Q: Which surface of the target, an ASCH domain-containing protein, does this antibody Fv cover?

Target: MMFSRELRDAVARGEITVSIRLWSRPQVKVGGRYPTAGVLIEVDSLDVLPFSAVTEDDVRASGETDRETLRERAAHSGPIDDATLVYRVEFHVV

Starting Fv: VH: EVQLVQSGAEVKKPGASVKVSCKASGYIDDNVIMHWVRQAPGQGLEWIGGILVKYGVTKYRQKFQGRVTMTADTSTSTVYMELSSLRSEDTAVYYCARGGVERKKKGEIYDSFVWGQGTLVTVSS VL: DVQVTQSPSSLSASVGDRVTITCRSSQSHLEDDDTDNVSWYLHKPGKAPQLLIYEVSNRASGVPDRFSGSGSGTDFTLTISSLQPEDFATYYCMQDDIMTWTFGQGTKVEIK

A model of the two together, with the target as the first chain:
Amino acid sequence: MMFSRELRDAVARGEITVSIRLWSRPQVKVGGRYPTAGVLIEVDSLDVLPFSAVTEDDVRASGETDRETLRERAAHSGPIDDATLVYRVEFHVV
Amino acid sequence: EVQLVQSGAEVKKPGASVKVSCKASGYIDDNVIMHWVRQAPGQGLEWIGGILVKYGVTKYRQKFQGRVTMTADTSTSTVYMELSSLRSEDTAVYYCARGGVERKKKGEIYDSFVWGQGTLVTVSS
Amino acid sequence: DVQVTQSPSSLSASVGDRVTITCRSSQSHLEDDDTDNVSWYLHKPGKAPQLLIYEVSNRASGVPDRFSGSGSGTDFTLTISSLQPEDFATYYCMQDDIMTWTFGQGTKVEIK
């Protein structure tokens, strides 16, 4: 899992614990460990949800200031509207 | 252990509707995706659609769009598939199955290991 | 849409034979192998499909070790190392793409 430059320090400090991803197939596995941002993270959960169901707590846990900034960052492979199905990855630093 | 128990066999006339139920026994997290799959005589397995139970979000194979409705009742741990405007080619065994993305927390891992016993739907004049 | 094609459509084999069934997806599955979601099912008339292999190569609980799965990218294989009489069935591969299941057309394995 890759994070933008401005988020990497917060990931490494364990401050970011959620990532919202637009994938057709999961790129991570529950219980998988991935080197990123100079640390090793472990995936705790992998859920599917419509973007409208992403909570304000999820926005904060993803390191984003607001829902629209999160939407823009997550829309790397295509546009995201409120009905778009996304993955919610919950993880922690090992 | 979760088991999926489906409603009994149905005999229907062309043009009617059928509603098949699938009840989970035991604990089920509402983060599951429940799928419906059918097999007509002499045919392979065919995915019909699925429902993301927590949010009521459905996704259907295009050929069933407009004729199928999937719903969930979380209070009874039951999902339903209703197929309308039945034709003779809809004669099949219909299965529900649990699948989707997994969540690794104690007692919350889900996969496609669980299938219902199947429901025969016969459409004949 | 994703297309999943199995080969062969049918085969006849004797007890003890090694059987190989292949599955080709129209799309590459992933760059990393940890999250591959190709599964193999055994299906007999009058019974629910039985999961044999999940995530390409993991045997489901209670499945004999004569069943194995392998593959990556677009090509996946189910192998039965020594065919037994109870293995007469139709076998399906299935690809899981966010809420969408795509089955191969099936491979009927007949005992000679």

A: The light chain covers the S24–Q27 loop, where light D97 forms a salt bridge with R25, and reaches V48, L85 and Y87. The heavy chain lies along the L46–P50 strand, out to A53. Binder residues are marked heavy or light, and unmarked ones are the target's. Numbering is sequential along each chain, not an antibody scheme. All structures and effects here come from computation, not experiment.

Q: Each design builds on the best so far, the parent. What does heavy R103→P / light H29→Y do?

A: Heavy R103 grazes V30, L46 and D47, and light H29 rests against R25. Predicted binding is essentially unchanged. In a shifted pose, the proline only brushes V30 and the tyrosine S24, but a new salt bridge from heavy E102 to K29 may compensate. The parent stays.

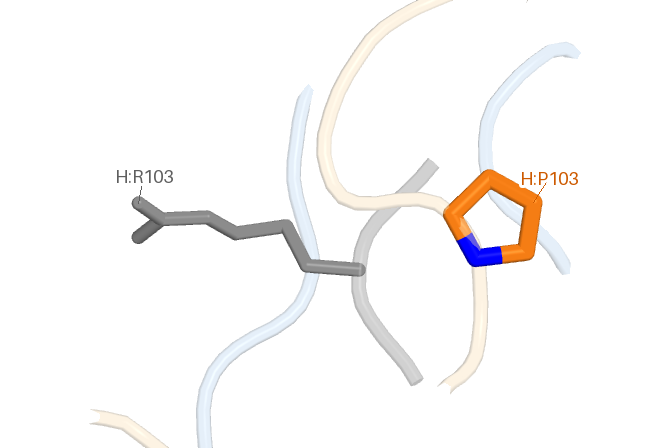
Heavy R103→P, with the old side chain gray and the new one orange; target residues, blue in close-ups, are too distant to appear here. Only one of the repeated predictions is pictured each time, with dashes for its possible hydrogen bonds; only those that persist from model to model count as bonds in the text.

Q: And heavy R103→Y / light D97→E?

A: The arginine's contacts are marginal, while the aspartate pairs with R25. Computed binding holds about level, and neither mutation is kept. Glutamate preserves the salt bridge and tyrosine just reaches L46, so the interface chemistry changes little.

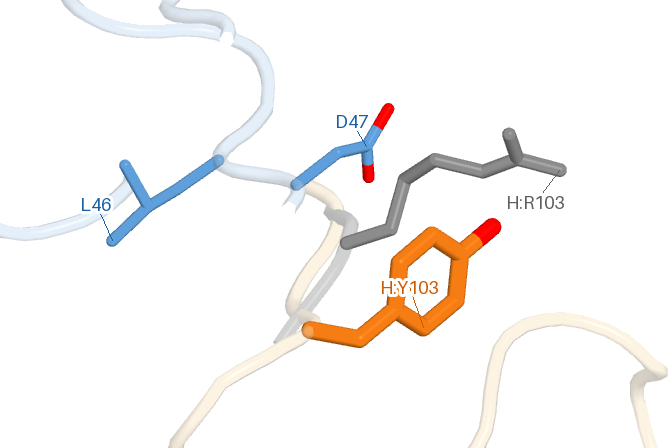
Heavy R103→Y beside L46 and D47.

Q: What about heavy V101→W / light D34→L?

A: Heavy V101 sits against D47, V48 and Y87; light D34 has no stable contact. There is no clear predicted gain or loss, so the parent stands. The pose moves, the tryptophan finds no steady partner, and the leucine meets P26, Q27 and V28. Packing gained on the loop may offset packing lost on the strand.

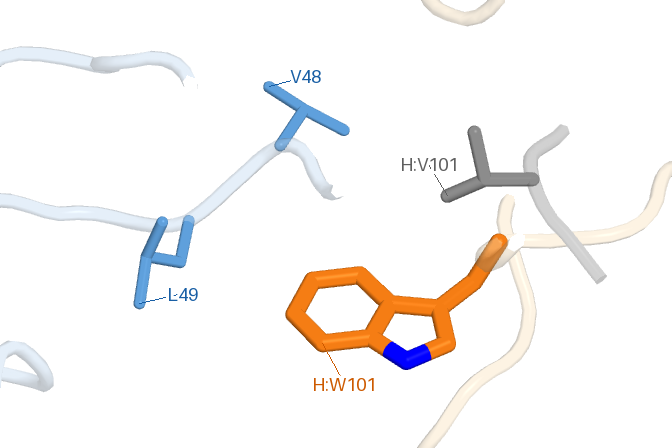
Heavy V101→W beside V48 and L49.

Q: How does heavy Y55→D / heavy K105→Q fare?

A: Heavy Y55, in CDR-H2, covers L49, P50 and A53, while heavy K105 skims D44. The predicted loss is large. No reliable pose emerges, but replacing an aromatic ring with a charge on a nonpolar patch is a plausible cause.

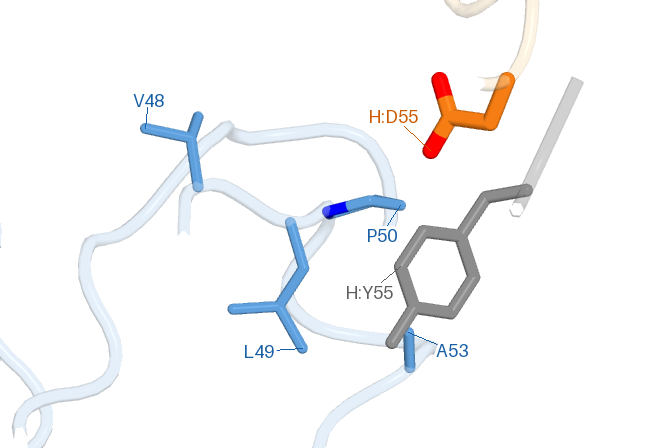
Heavy Y55→D with V48, L49, P50 and A53.

Q: What happens with heavy E102→H / light L30→D?

A: Heavy E102 makes a backbone hydrogen bond with L46, and light L30 has no lasting contact. Predicted binding is improved, making this design the parent. The histidine lies against D47 and the aspartate against Q27, while light I98 trades S24 for L46. Removing a negative charge near D47 may help, though neither mutation is tested alone.

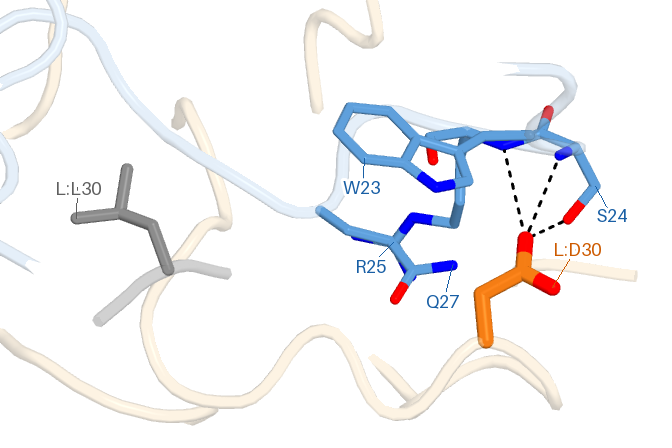
Light L30→D with W23, S24, R25 and Q27.

Q: What does light T35→I / light D97→E bring?

A: Light T35 contacts Q27 and V28; light D97 pairs with R25 and touches P26. Computed binding goes down. Isoleucine adds P26, whereas glutamate keeps the salt bridge but loses P26. The longer acid may fit this loop less well.

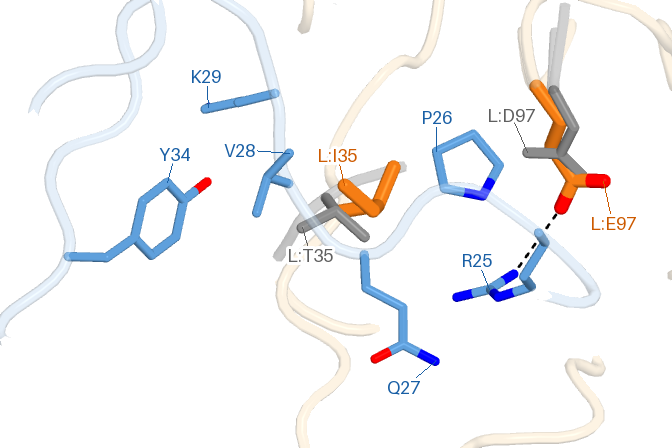
Light T35→I / light D97→E along R25 to K29.

Q: And heavy Y55→R / light I98→D?

A: In the parent, heavy Y55 lies on P50 and A53, and light I98 on L46 and V48. This design heavily underperforms in silico. It cannot be placed with confidence, probably because both mutations put charges against hydrophobic surface.

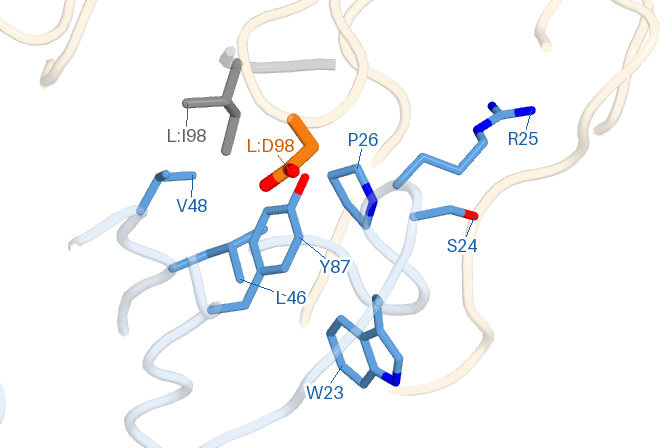
Light I98→D, overlaid on the parent's pose, near P26, L46, V48 and Y87.

Q: How about heavy Y55→K / heavy V57→Y?

A: These CDR-H2 residues cover P50, A53 and L85 between them. Predicted binding is far weaker, with no dependable pose. Losing the ring at heavy 55 is again a suspect, although a bulky tyrosine at heavy 57 could also crowd the site.

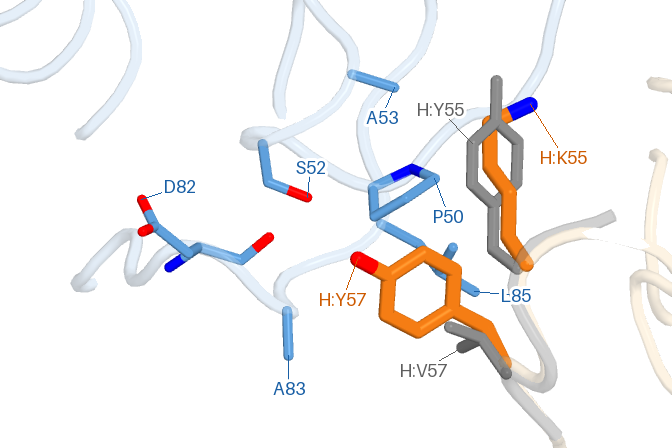
Heavy Y55→K / heavy V57→Y, overlaid on the parent's pose, near P50, A53 and L85.

Q: What comes of light D34→W / light D97→V?

A: Light D34 only grazes K29, while light D97 holds R25. Computed binding drops sharply. The tryptophan makes no steady contact, the valine merely brushes S24, and the shifted pose takes light T35 off Q27 and V28. Losing the salt bridge likely loosens the hold on this loop.

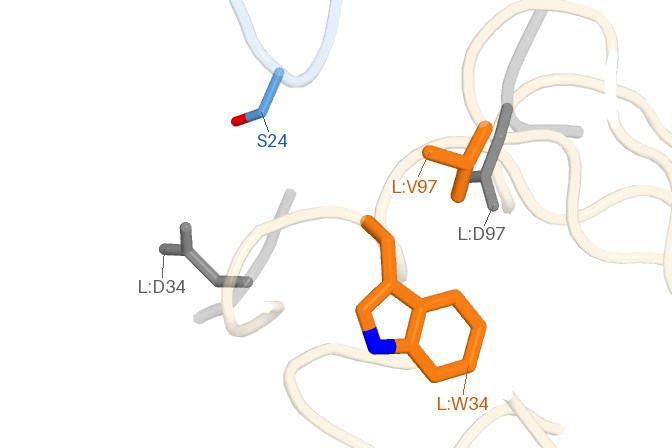
Light D34→W / light D97→V, with S24.

Q: What about heavy R103→S / light M99→Q?

A: Heavy R103 now bonds backbone to backbone with L46, and light M99 leans on L85. Predicted binding stays much the same, as does the parent. The pose shifts and serine only skims V30, but glutamine retains L85 and heavy L52 regains V48, perhaps balancing the lost bond.

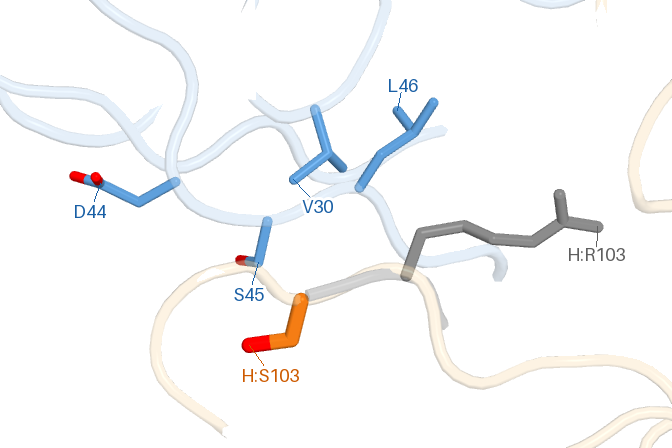
Heavy R103→S with V30, D44, S45 and L46.

Q: And heavy V57→T / light D97→N?

A: The valine sits on L85, and the aspartate on R25 and P26. The result is a predicted loss. The more polar threonine hardly reaches P50 and L85, and asparagine hydrogen-bonds to the S24 backbone instead of pairing with R25. It has aspartate's shape without the charge, which suggests the charge matters, though the threonine may contribute.

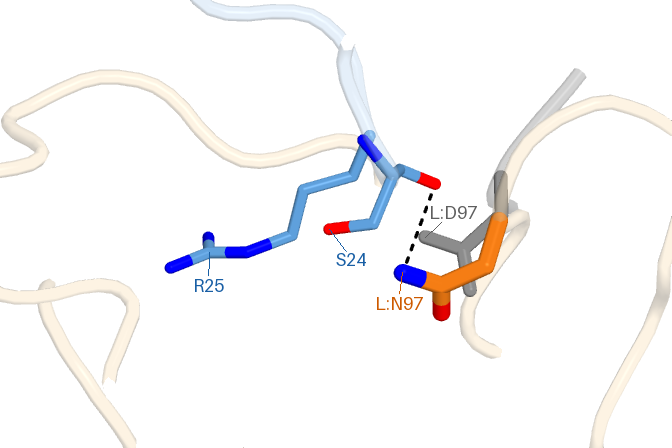
Light D97→N beside S24 and R25.

Q: How does light D32→E / light D97→I compare?

A: Light D32 brushes Q27, and light D97 supplies the salt bridge. Predicted binding is reduced. In an altered pose, glutamate has no stable partner, isoleucine settles on S24, and heavy V57 leaves L85. The new packing apparently cannot replace the charge pair.

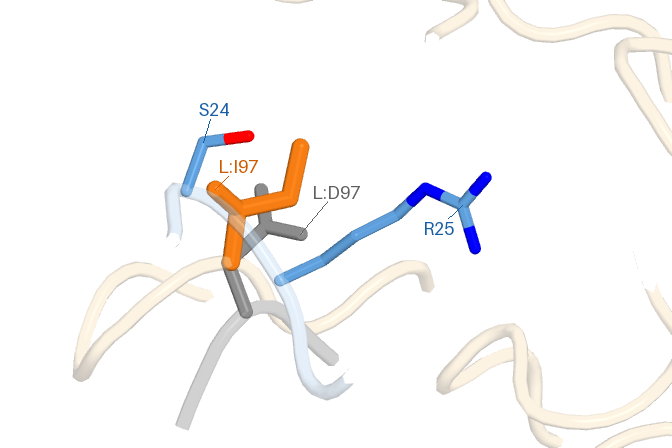
Light D97→I beside S24 and R25.

Q: What does heavy R103→Y / light T35→I do?

A: The arginine bonds to L46 through its backbone, and the threonine touches Q27 and V28. Computed binding goes up, and this design becomes the parent. The pose shifts: tyrosine lies over S45 and D47, isoleucine adds packing and a backbone bond at P26, and heavy H102 hydrogen-bonds to D47 and the V48 backbone. Each mutation appears earlier with light D97→E without a gain, so that partner may mask a benefit, or the two may need each other.

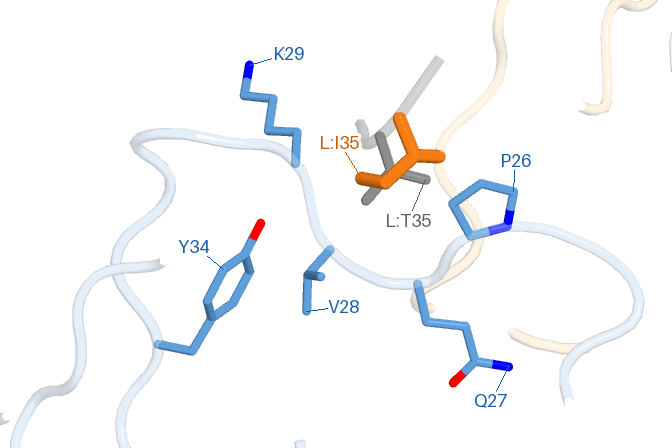
Light T35→I with P26, Q27, V28 and K29.

Q: What about heavy F113→H / light D97→E?

A: Heavy F113 makes no consistent target contact; light D97 both packs and pairs with R25. The design underperforms the parent in silico. Histidine also stays off the target. Glutamate keeps the bridge without the packing, and heavy K106 loses a salt bridge to D44. Acid length may matter here, though an indirect effect of the histidine is possible.

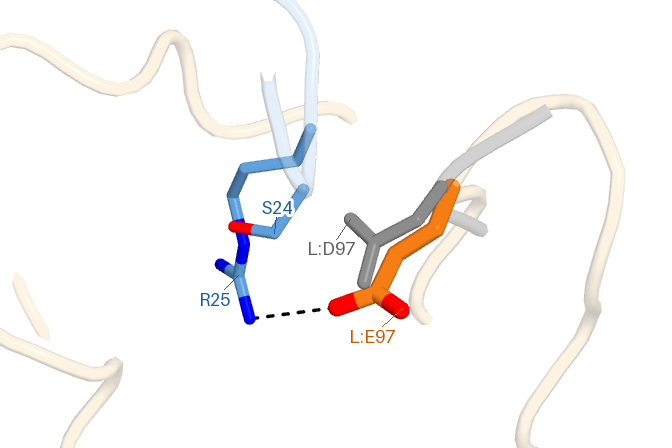
Light D97→E beside S24 and R25.

Q: And light I35→V / light M99→L?

A: Light I35 spans P26 to V28, and light M99 rests on L85. This gives a predicted gain and a new parent. Valine keeps the P26 backbone bond and adds K29, while leucine scarcely touches L85. Light S26 and light S28 now engage R25, and light D33 engages Q27, so the smaller side chain may let CDR-L1 settle closer.

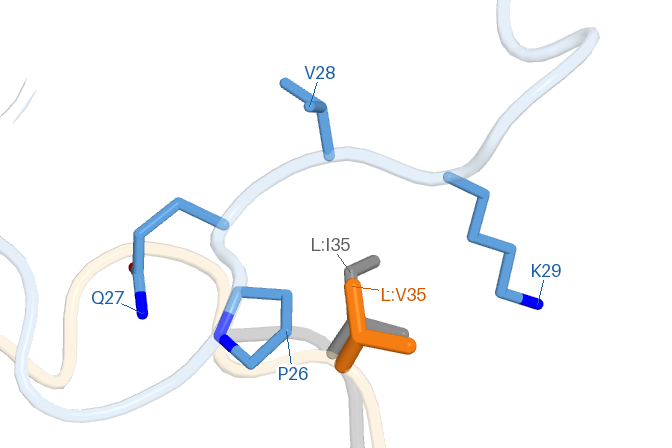
Light I35→V with P26, Q27, V28 and K29.

Q: What happens with heavy H102→N / light D30→L?

A: Heavy H102 hydrogen-bonds to D47 and V48, while light D30 skirts L22 to S24, Q27 and S77. Predicted binding is much weaker. Asparagine only grazes L46 and D47, leucine just reaches R25, and heavy K104 loses its backbone bond to L46. Broken hydrogen bonding along the strand is the likeliest reason.

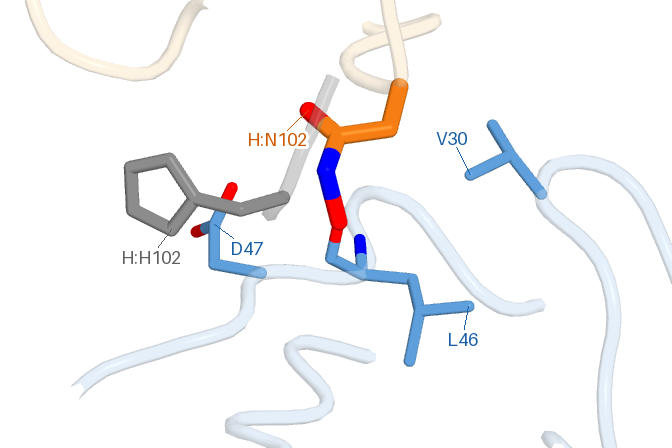
Heavy H102→N with V30, L46 and D47.

Q: Which design is best overall?

A: The one carrying heavy E102→H / heavy R103→Y / light L30→D / light T35→V / light M99→L. Its interface is confidently modelled, and its predicted binding is far stronger than the starting design's.

Sequence: VH: EVQLVQSGAEVKKPGASVKVSCKASGYIDDNVIMHWVRQAPGQGLEWIGGILVKYGVTKYRQKFQGRVTMTADTSTSTVYMELSSLRSEDTAVYYCARGGVHYKKKGEIYDSFVWGQGTLVTVSS VL: DVQVTQSPSSLSASVGDRVTITCRSSQSHDEDDDVDNVSWYLHKPGKAPQLLIYEVSNRASGVPDRFSGSGSGTDFTLTISSLQPEDFATYYCMQDDILTWTFGQGTKVEIK

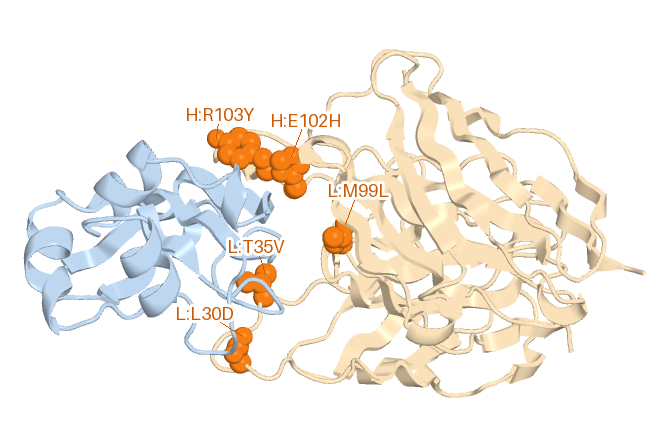
The final complex, with the target pale blue, the binder pale orange and the mutated side chains as orange spheres.

Q: What does this target want from a binder?

A: On the R25 loop, the predictions favor a short acid at light 97 and a small branched hydrophobe at light 35, with light D34 adding a second salt bridge to R25. Along the strand, they favor histidine at heavy 102 and, in that setting, tyrosine at heavy 103, backed by main-chain bonds from heavy K104 and heavy K106. The nonpolar surface around V48, P50 and L85 suits an aromatic ring at heavy 55 and aliphatic side chains at heavy 57 and light 98.

Because the mutations come in pairs, these preferences are inferences. The predictions argue against charge at heavy 55 or light 98, removing the acid at light 97, and giving up the hydrogen bonds of heavy H102.